# Fitting a nanobody to ribonuclease VapC

A lone tyrosine stands out among the aliphatic and charged side chains on a patch of helices and loops in our target, ribonuclease VapC from Chloroflexota. The binder is a 118-residue nanobody, numbered sequentially rather than by an antibody scheme. All structures and effects on binding described here come from computational prediction, not laboratory measurement.

Target sequence: MRVLLNATFVIDYLRAEPAAVQRWRELISSGDEPLLTEIVVCEVRAGVAPIAMDGFLRFIRPIELIQPGPDAALLAGEWRAEARGRGVTLGLADALIAAAAHAVGATVLTRNVRDFSLTPVAVAAY

Starting nanobody: QVKLEESGGGLVQAGGSLRLSCAASGRNFSRYVMGWFRQTPGKERELVAAIEGGIGFIHYADSVKGRFTISRDNAKSTVYLQMNSLKPEDTAVYYCAAVGVFSPDDYWGPGTQVTVSS

Predicted structure:
């Protein structure tokens, strides 16, 4: 299974939160394929303390980076327009992350499943 | 709250070895980056070595690579710094620190003096 790591998961993992550490162990032992987007890398990087930077960089280095591309960006925009039509806001970052995962058939791994409820993307909590 | 207490400092001749220990008390020791910093008078405190709790990455300052080894024992809430091939420029007060990966919160010990004579 292909699993796109949302920023909440990466942050919890780097903090050694037990649920995230255990979920990572399960992901690796099952042979699931972890994925990242530039958006998630950017979001997590913004908060990393200098002392933890090398650990962050070493964590992300072996993980396949997928890029949403123009078709995924258009789909994310479509979802945002639909949400706006219902009077609800779907954030730019969440829309792009969802569209990237959807484009490659990946499940989004996140602490907050509801953040993606306005999209058809597959989502898992940890 | 994390409380830190260093031990193992002292006077040693150049080429010698010392082992520093840092005993931590408080909650969630394993979730902090544990580090050793050092400071000489009139200079900024500098990172010597750090060890992450969760993913276990270890970092060394270039000036100590190959000579110093950091380790942690989460069960004992203790961090160690093995210092080999000591040089006079390693003379400093060594501080143990517990630093959050994403938090400005950090905790420091009172420091232990290491003096390396030529």
């Amino acid at each position: 299974m292909r699993v796109l790591l949302n920023a909440t998961f990466v942050i919890d993992y780097l903090r050694a939160e037990p649920a995230a550490v255990q979920r990572w162990r399960e992901l690796i032992s099952s042979g699931d394929e972890p994925l990242l987007t530039e958006i998630v890398v950017c979001e997590v990087r913004a908060g990393v303390a200098p002392i933890a930077m090398d650990g962050f960089l070493r964590f992300i280095r072996p993980i396949e980076l997928i890029q949403p591309g123009p078709d995924a960006a258009l789909l994310a925009g479509e979802w945002r327009a639909e949400a706006r039509g219902r009077g609800v806001t779907l954030g730019l970052a969440d829309a792009l992350i969802a569209a990237a995962a959807h484009a490659v058939g990946a499940t989004v791994l996140t602490r907050n499943v509801r953040d993606f409820s306005l999209t058809p993307v597959a989502v898992a909590a940890y | 709250q994390v409380k830190l207490e260093e031990s193992g400092g002292g006077l040693v001749q150049a080429g010698g070895s010392l082992r520093l220990s840092c005993a931590a008390s408080g909650r969630n020791f394993s979730r902090y980056v544990m580090g050793w910093f050092r400071q000489t008078p009139g200079k900024e405190r500098e990172l010597v070595a750090a060890i992450e709790g969760g993913i276990g990455f270890i970092h060394y300052a270039d000036s100590v690579k190959g000579r110093f080894t950091i380790s942690r024992d989460n069960a004992k809430s203790t961090v160690y710094l093995q210092m080999n091939s000591l040089k006079p420029e390693d003379t400093a007060v060594y501080y143990c620190a517990a630093v959050g990966v994403f938090s400005p919160d950090d905790y420091w010990g009172p420091g232990t003096q290491v003096t390396v004579s030529s």

## CDR2 and its neighbouring loops

Problem: Is I55V, in CDR2, predicted to improve binding, or is it a liability?

Solution: Neither; it is about neutral, and the starting design stays. Neither version has a reliable placement on the target, so contacts cannot tell us what the smaller side chain does.

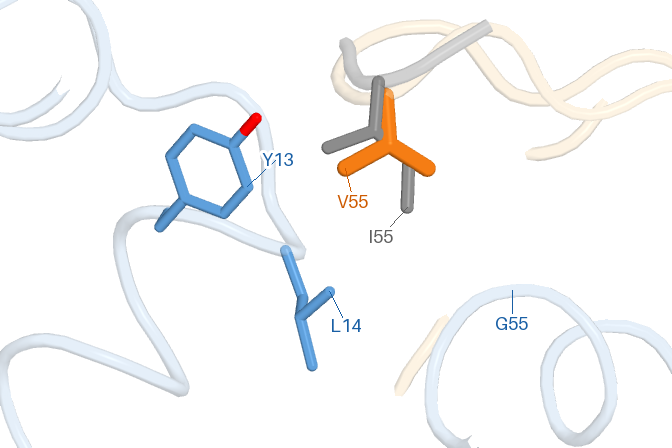
I55V near target Tyr13, Leu14 and Gly55, with the old side chain gray, the new one orange and target residues blue. Throughout, dashed lines are the polar contacts of just the one model drawn; the text counts only contacts that most of the models share.

Problem: Following S30Y in CDR1, I55Y and F57S in CDR2, and V99W in CDR3, how does predicted binding compare with the start?

Solution: It is worse, and the edits are dropped. The candidate gains aromatic rings in all three loops and loses one at 57, but its placement remains too uncertain to explain the decline.

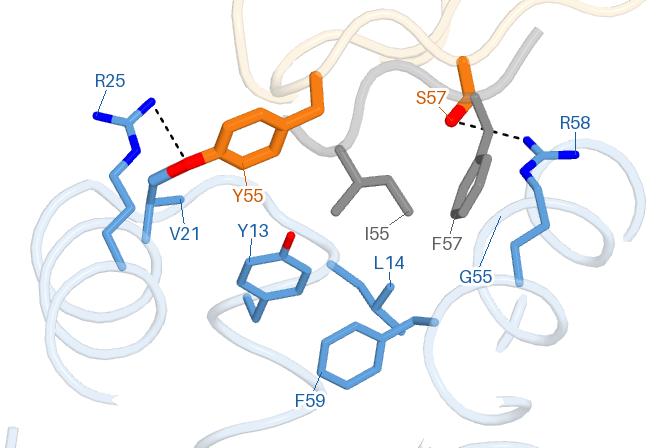
I55Y and F57S, with target residues including Tyr13, Arg58 and Phe59.

Problem: Do I58T in CDR2 and S103G in CDR3 make the modelled binder less effective?

Solution: No, more effective, and this becomes the best design so far. The nanobody now takes a definite position, with its Thr58 grazing target Asp54 and Arg58, and its Gly103 grazing target Gly47 and Ala49. Threonine may suit those charged neighbours, and glycine may let CDR3 settle, but their effects cannot be separated.

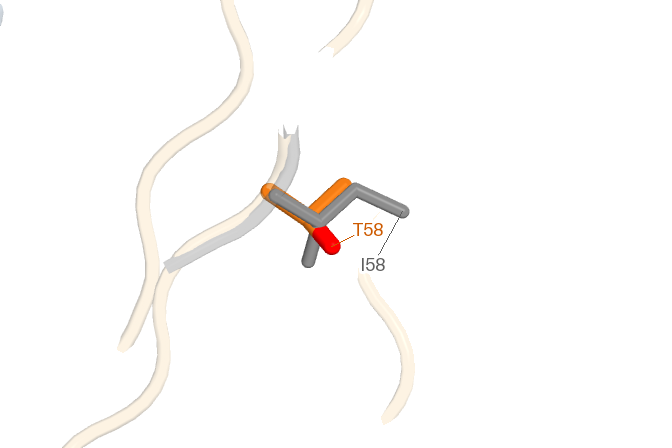
I58T, with no target residue close enough to be drawn.

## Around target Ile51 and Ala52

Problem: Do G35F in CDR1 and V101T in CDR3 sacrifice predicted binding strength?

Solution: Yes, a great deal, so neither is kept. Beforehand, binder Gly35 lightly touches target Ile51, while binder Val101 packs against target Leu14 and Ala52 and shares a backbone-to-backbone hydrogen bond with Ala49. Afterwards, the nanobody cannot be placed reliably.

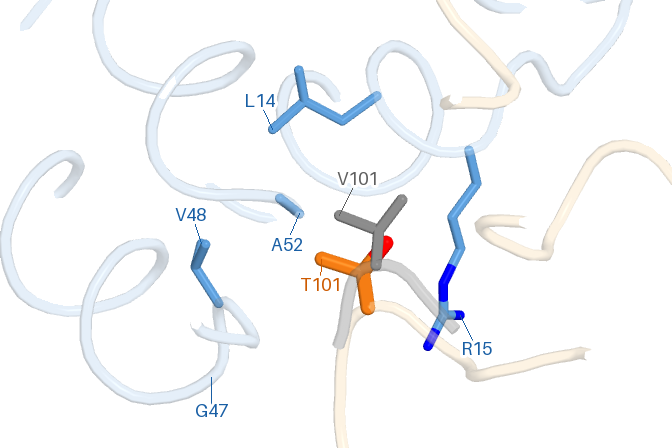
V101T among target Leu14, Arg15, Gly47, Val48 and Ala52.

Problem: Is G35F alone expected to improve binding, or is it a liability?

Solution: It is a severe liability and is discarded. This edit suffices to unsettle the complex, probably because a phenyl ring cannot fit where glycine leaves room for target Ile51.

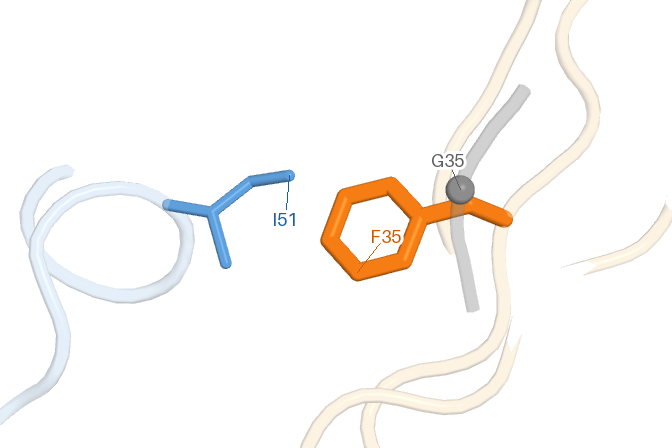
G35F beside target Ile51.

## CDR1 and CDR2 against the helices

Problem: Following V33Y in CDR1 and E52R, I55L and F57A in CDR2, how does predicted binding compare with the best design so far?

Solution: It is far worse, and the candidate is rejected. Before the edits, binder Val33 rests on target Ile51 and Ala52, and binder Glu52 hydrogen-bonds to the backbone of target Gly55. Binder Ile55 meets target Tyr13 and Phe59, and binder Phe57 covers target Gly55 and Arg58. No dependable arrangement survives; crowding at 33 and 52 or losing the ring could each contribute.

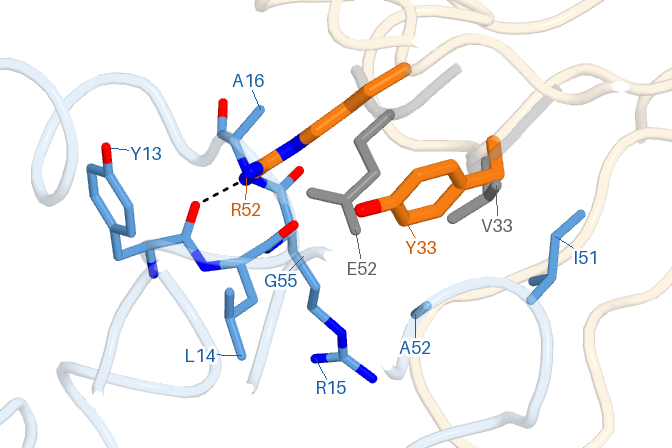
E52R and V33Y, with target residues including Leu14, Ile51, Ala52 and Gly55.

Problem: Do R31K in CDR1 and E52I, G53P and F57Y in CDR2 render the binder less effective in prediction?

Solution: No, more effective, and all four carry forward. Binder Arg31 sits near the like charge of target Arg15, whereas Lys31 forms a salt bridge with target Glu17. Binder Ile52 trades a hydrogen bond for packing on target Gly55, whose lack of a side chain exposes the helix surface. Binder Pro53 adds a light touch on target Leu14 to that on Ala16, and binder Tyr57 reaches target Phe59 as well as Gly55 and Arg58. Charge pairing and fit may both help.

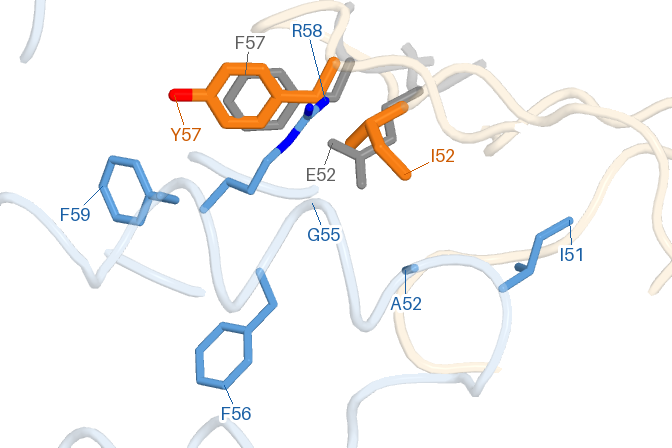
F57Y and E52I, with target residues including Gly55, Arg58 and Phe59.

## CDR3 and the CDR2 ring

Problem: Does P104D, in CDR3, sacrifice computed binding strength?

Solution: No, strength is roughly preserved, though the edit is not adopted. Binder Pro104 has no lasting contact, while Asp104 forms a salt bridge with target Arg15. The cost of taking water away from both charges may offset their attraction.

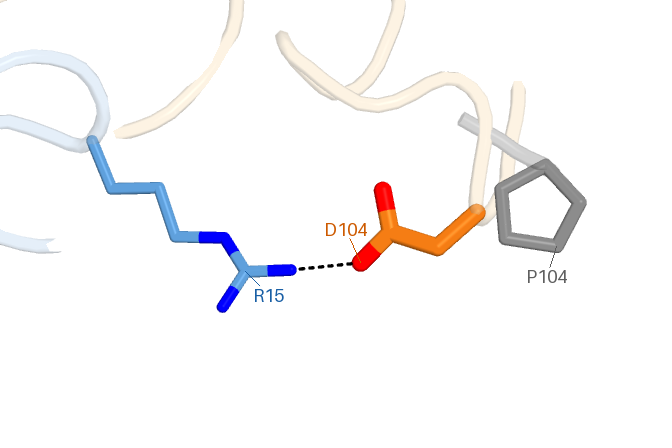
P104D beside target Arg15.

Problem: Are Y57F in CDR2 and V99S in CDR3 predicted to improve binding, or are they a liability?

Solution: They are a liability and are left behind. Binder Phe57 keeps the tyrosine's partners, but Ser99 only skims target Ala49 and Ile51, where valine packs against Ile51. That lost nonpolar contact is a plausible cause, although the missing hydroxyl at 57 may also matter.

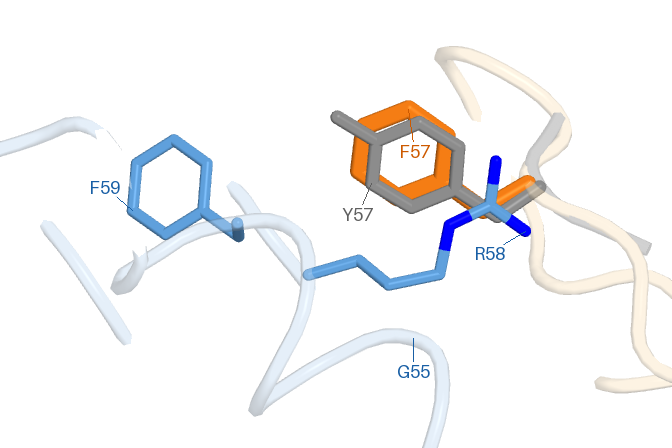
Y57F against target Gly55, Arg58 and Phe59.

Problem: Following P104S in CDR3, how does the candidate compare with the best design so far?

Solution: It is predicted to bind worse, so proline stays. Neither residue holds a steady contact with the target, leaving the decline unexplained.

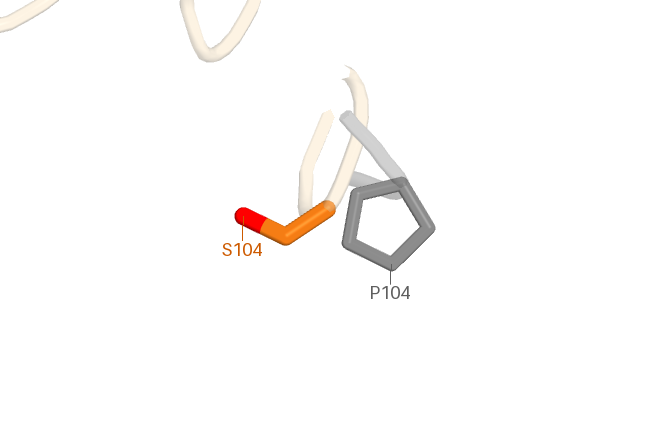
P104S, with no target residue near enough to show.

## Near target Gly55 and Tyr13

Problem: Do M34L in CDR1 and I52V in CDR2 make the modelled binder less effective?

Solution: No; it is about equally effective, and neither edit is retained. Binder position 34 has no consistent target partner either way. Val52 only brushes target Gly55, where isoleucine packs, so a looser fit appears tolerable.

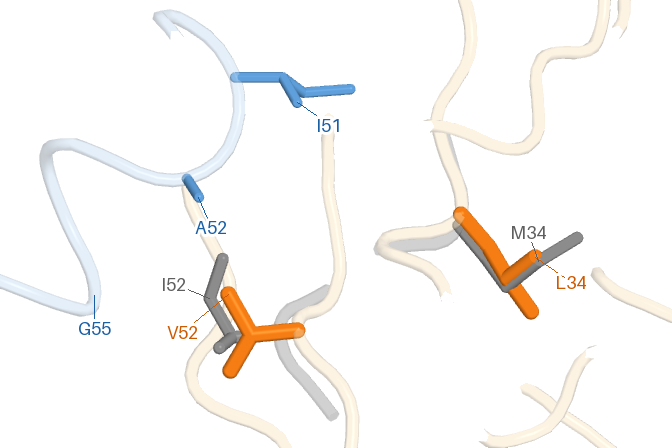
I52V and M34L, with target Ile51, Ala52 and Gly55.

Problem: Does I55S, in CDR2, sacrifice predicted binding strength?

Solution: No, strength holds about level, and isoleucine stays. Serine gives up the packing on target Tyr13. Binder Tyr57 leaves target Phe59, and a backbone hydrogen bond between binder Thr58 and target Arg58 disappears. New hydrogen bonds from Tyr57 to target Asp54 and Arg58 may compensate.

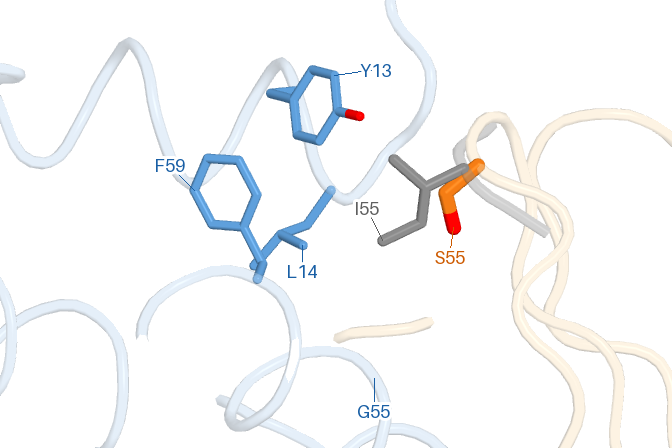
I55S near target Tyr13, Leu14, Gly55 and Phe59.

Problem: Are G54P in CDR2 and P104S in CDR3 expected to improve binding, or are they a liability?

Solution: They improve predicted binding, and both carry forward. Binder Gly54 scarcely reaches target Ala16, whereas Pro54 packs against both Tyr13 and Ala16. Position 104 still lacks a steady partner; binder Tyr57 loses target Phe59, and binder Thr58 loses the backbone hydrogen bond with target Arg58. Since P104S alone does worse, the gain points to Pro54, which may add nonpolar surface while stiffening the loop.

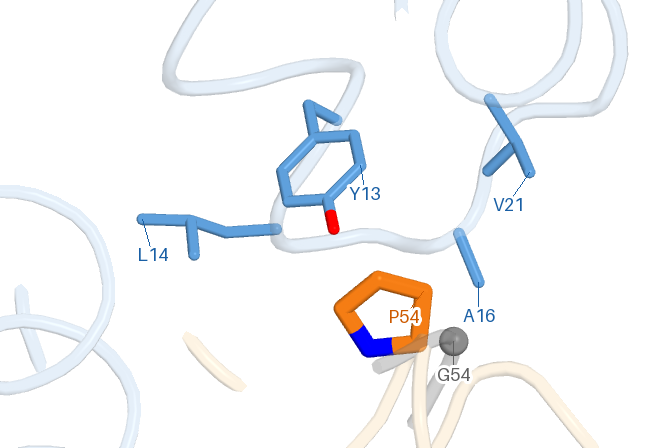
G54P with target Tyr13, Leu14, Ala16 and Val21.

## Across the nonpolar face and its rim

Problem: Following A50L in CDR2 and F102Y in CDR3, how does computed binding compare with the best design so far?

Solution: It is far worse, and both are dropped. Binder Ala50 sits against target Ile51, and binder Phe102 nestles among target Ile11, Leu14, Arg15, Val44, Gly47 and Val48. With the edits, the docking becomes uncertain. Leucine may crowd Ile51, or tyrosine may force a hydroxyl into a largely nonpolar pocket.

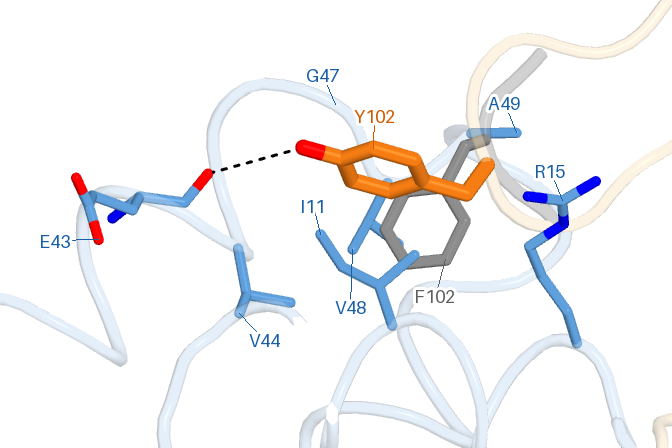
F102Y among target residues including Ile11, Arg15, Val44 and Val48.

Problem: Do M34L in CDR1 and G56D in CDR2 render the binder less effective in prediction?

Solution: No; it is about as effective, and the best design so far is unchanged. Neither position engages the target steadily before or after, which fits the neutral result.

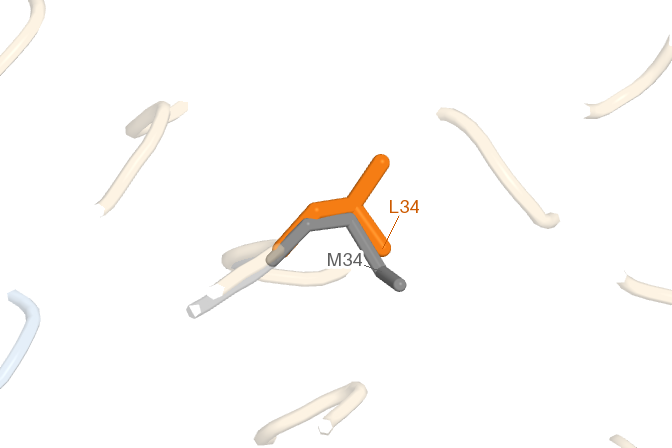
M34L, with no target residue within drawing range.

Problem: Do I55S in CDR2 and V101T in CDR3 sacrifice modelled binding strength?

Solution: No, strength is about the same, and the edits are not taken up. Binder Ser55 loses a faint contact with target Tyr13. Binder Thr101 keeps valine's packing on target Leu14 and Ala52 and its backbone bond with Ala49, adding a hydrogen bond to the Leu14 backbone. A similar shape and a satisfied hydroxyl probably explain the tolerance.

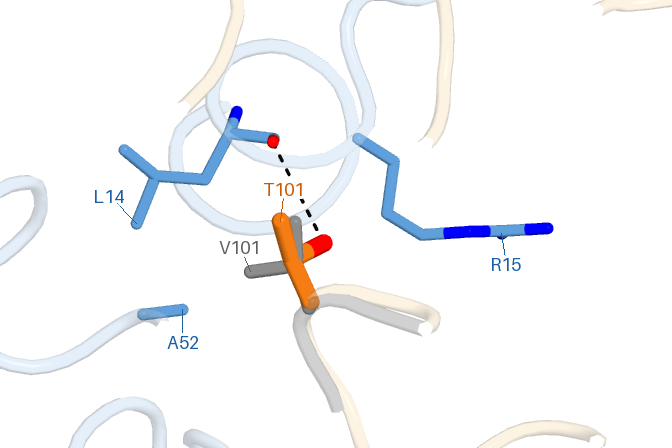
V101T with target Leu14, Arg15 and Ala52.

Problem: Is D106Y, in CDR3, predicted to improve binding, or is it a liability?

Solution: It improves predicted binding and is kept. Binder Asp106 has no stable contact, while Tyr106 just reaches target Ile51, and binder Val99 stops packing there. An uncharged ring may suit this nonpolar neighbourhood, but so light a contact does not fully explain the gain.

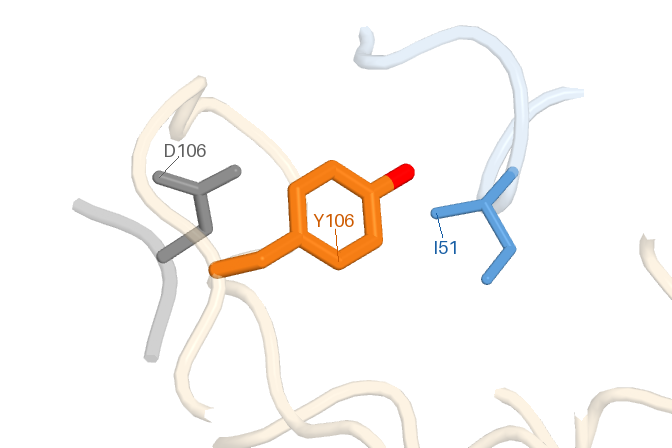
D106Y beside target Ile51.

## The whole interface

This last candidate is the best overall, carrying R31K, E52I, G53P, G54P, F57Y, I58T, S103G, P104S and D106Y. It is predicted to bind far better than the start, with a confidently modelled interface.

Final nanobody: QVKLEESGGGLVQAGGSLRLSCAASGRNFSKYVMGWFRQTPGKERELVAAIIPPIGYTHYADSVKGRFTISRDNAKSTVYLQMNSLKPEDTAVYYCAAVGVFGSDYYWGPGTQVTVSS

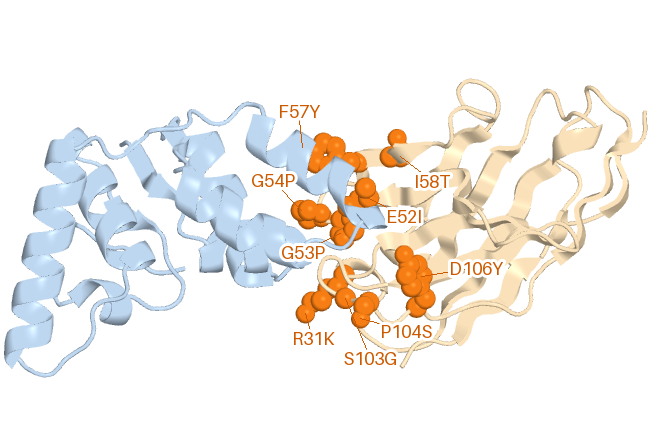
The final complex, with the target pale blue, the binder pale orange and side chains that differ from the start as orange spheres.

The predictions favor a close-fitting nonpolar centre. Binder Phe102 fills the pocket around target Ile11, Leu14 and Val44, while valine or threonine at 101 packs alongside and bonds through its backbone to target Ala49. Binder Val33, Ala50 and framework Phe37 and Leu47 surround target Ile51, with tyrosine preferred to aspartate at 106.

Around that centre, they favor a branched aliphatic residue at 52 and an aromatic ring at 57 over target Gly55, proline at 54 against target Tyr13 and Ala16, and lysine at 31 facing target Glu17. The choices at 31, 52 and 57 rest on grouped edits.

They argue against bulk at binder position 35 and, less certainly, against enlarging 33 or 50, putting serine at 99 or adding a hydroxyl at 102. An extra salt bridge from 104 brings no clear predicted benefit.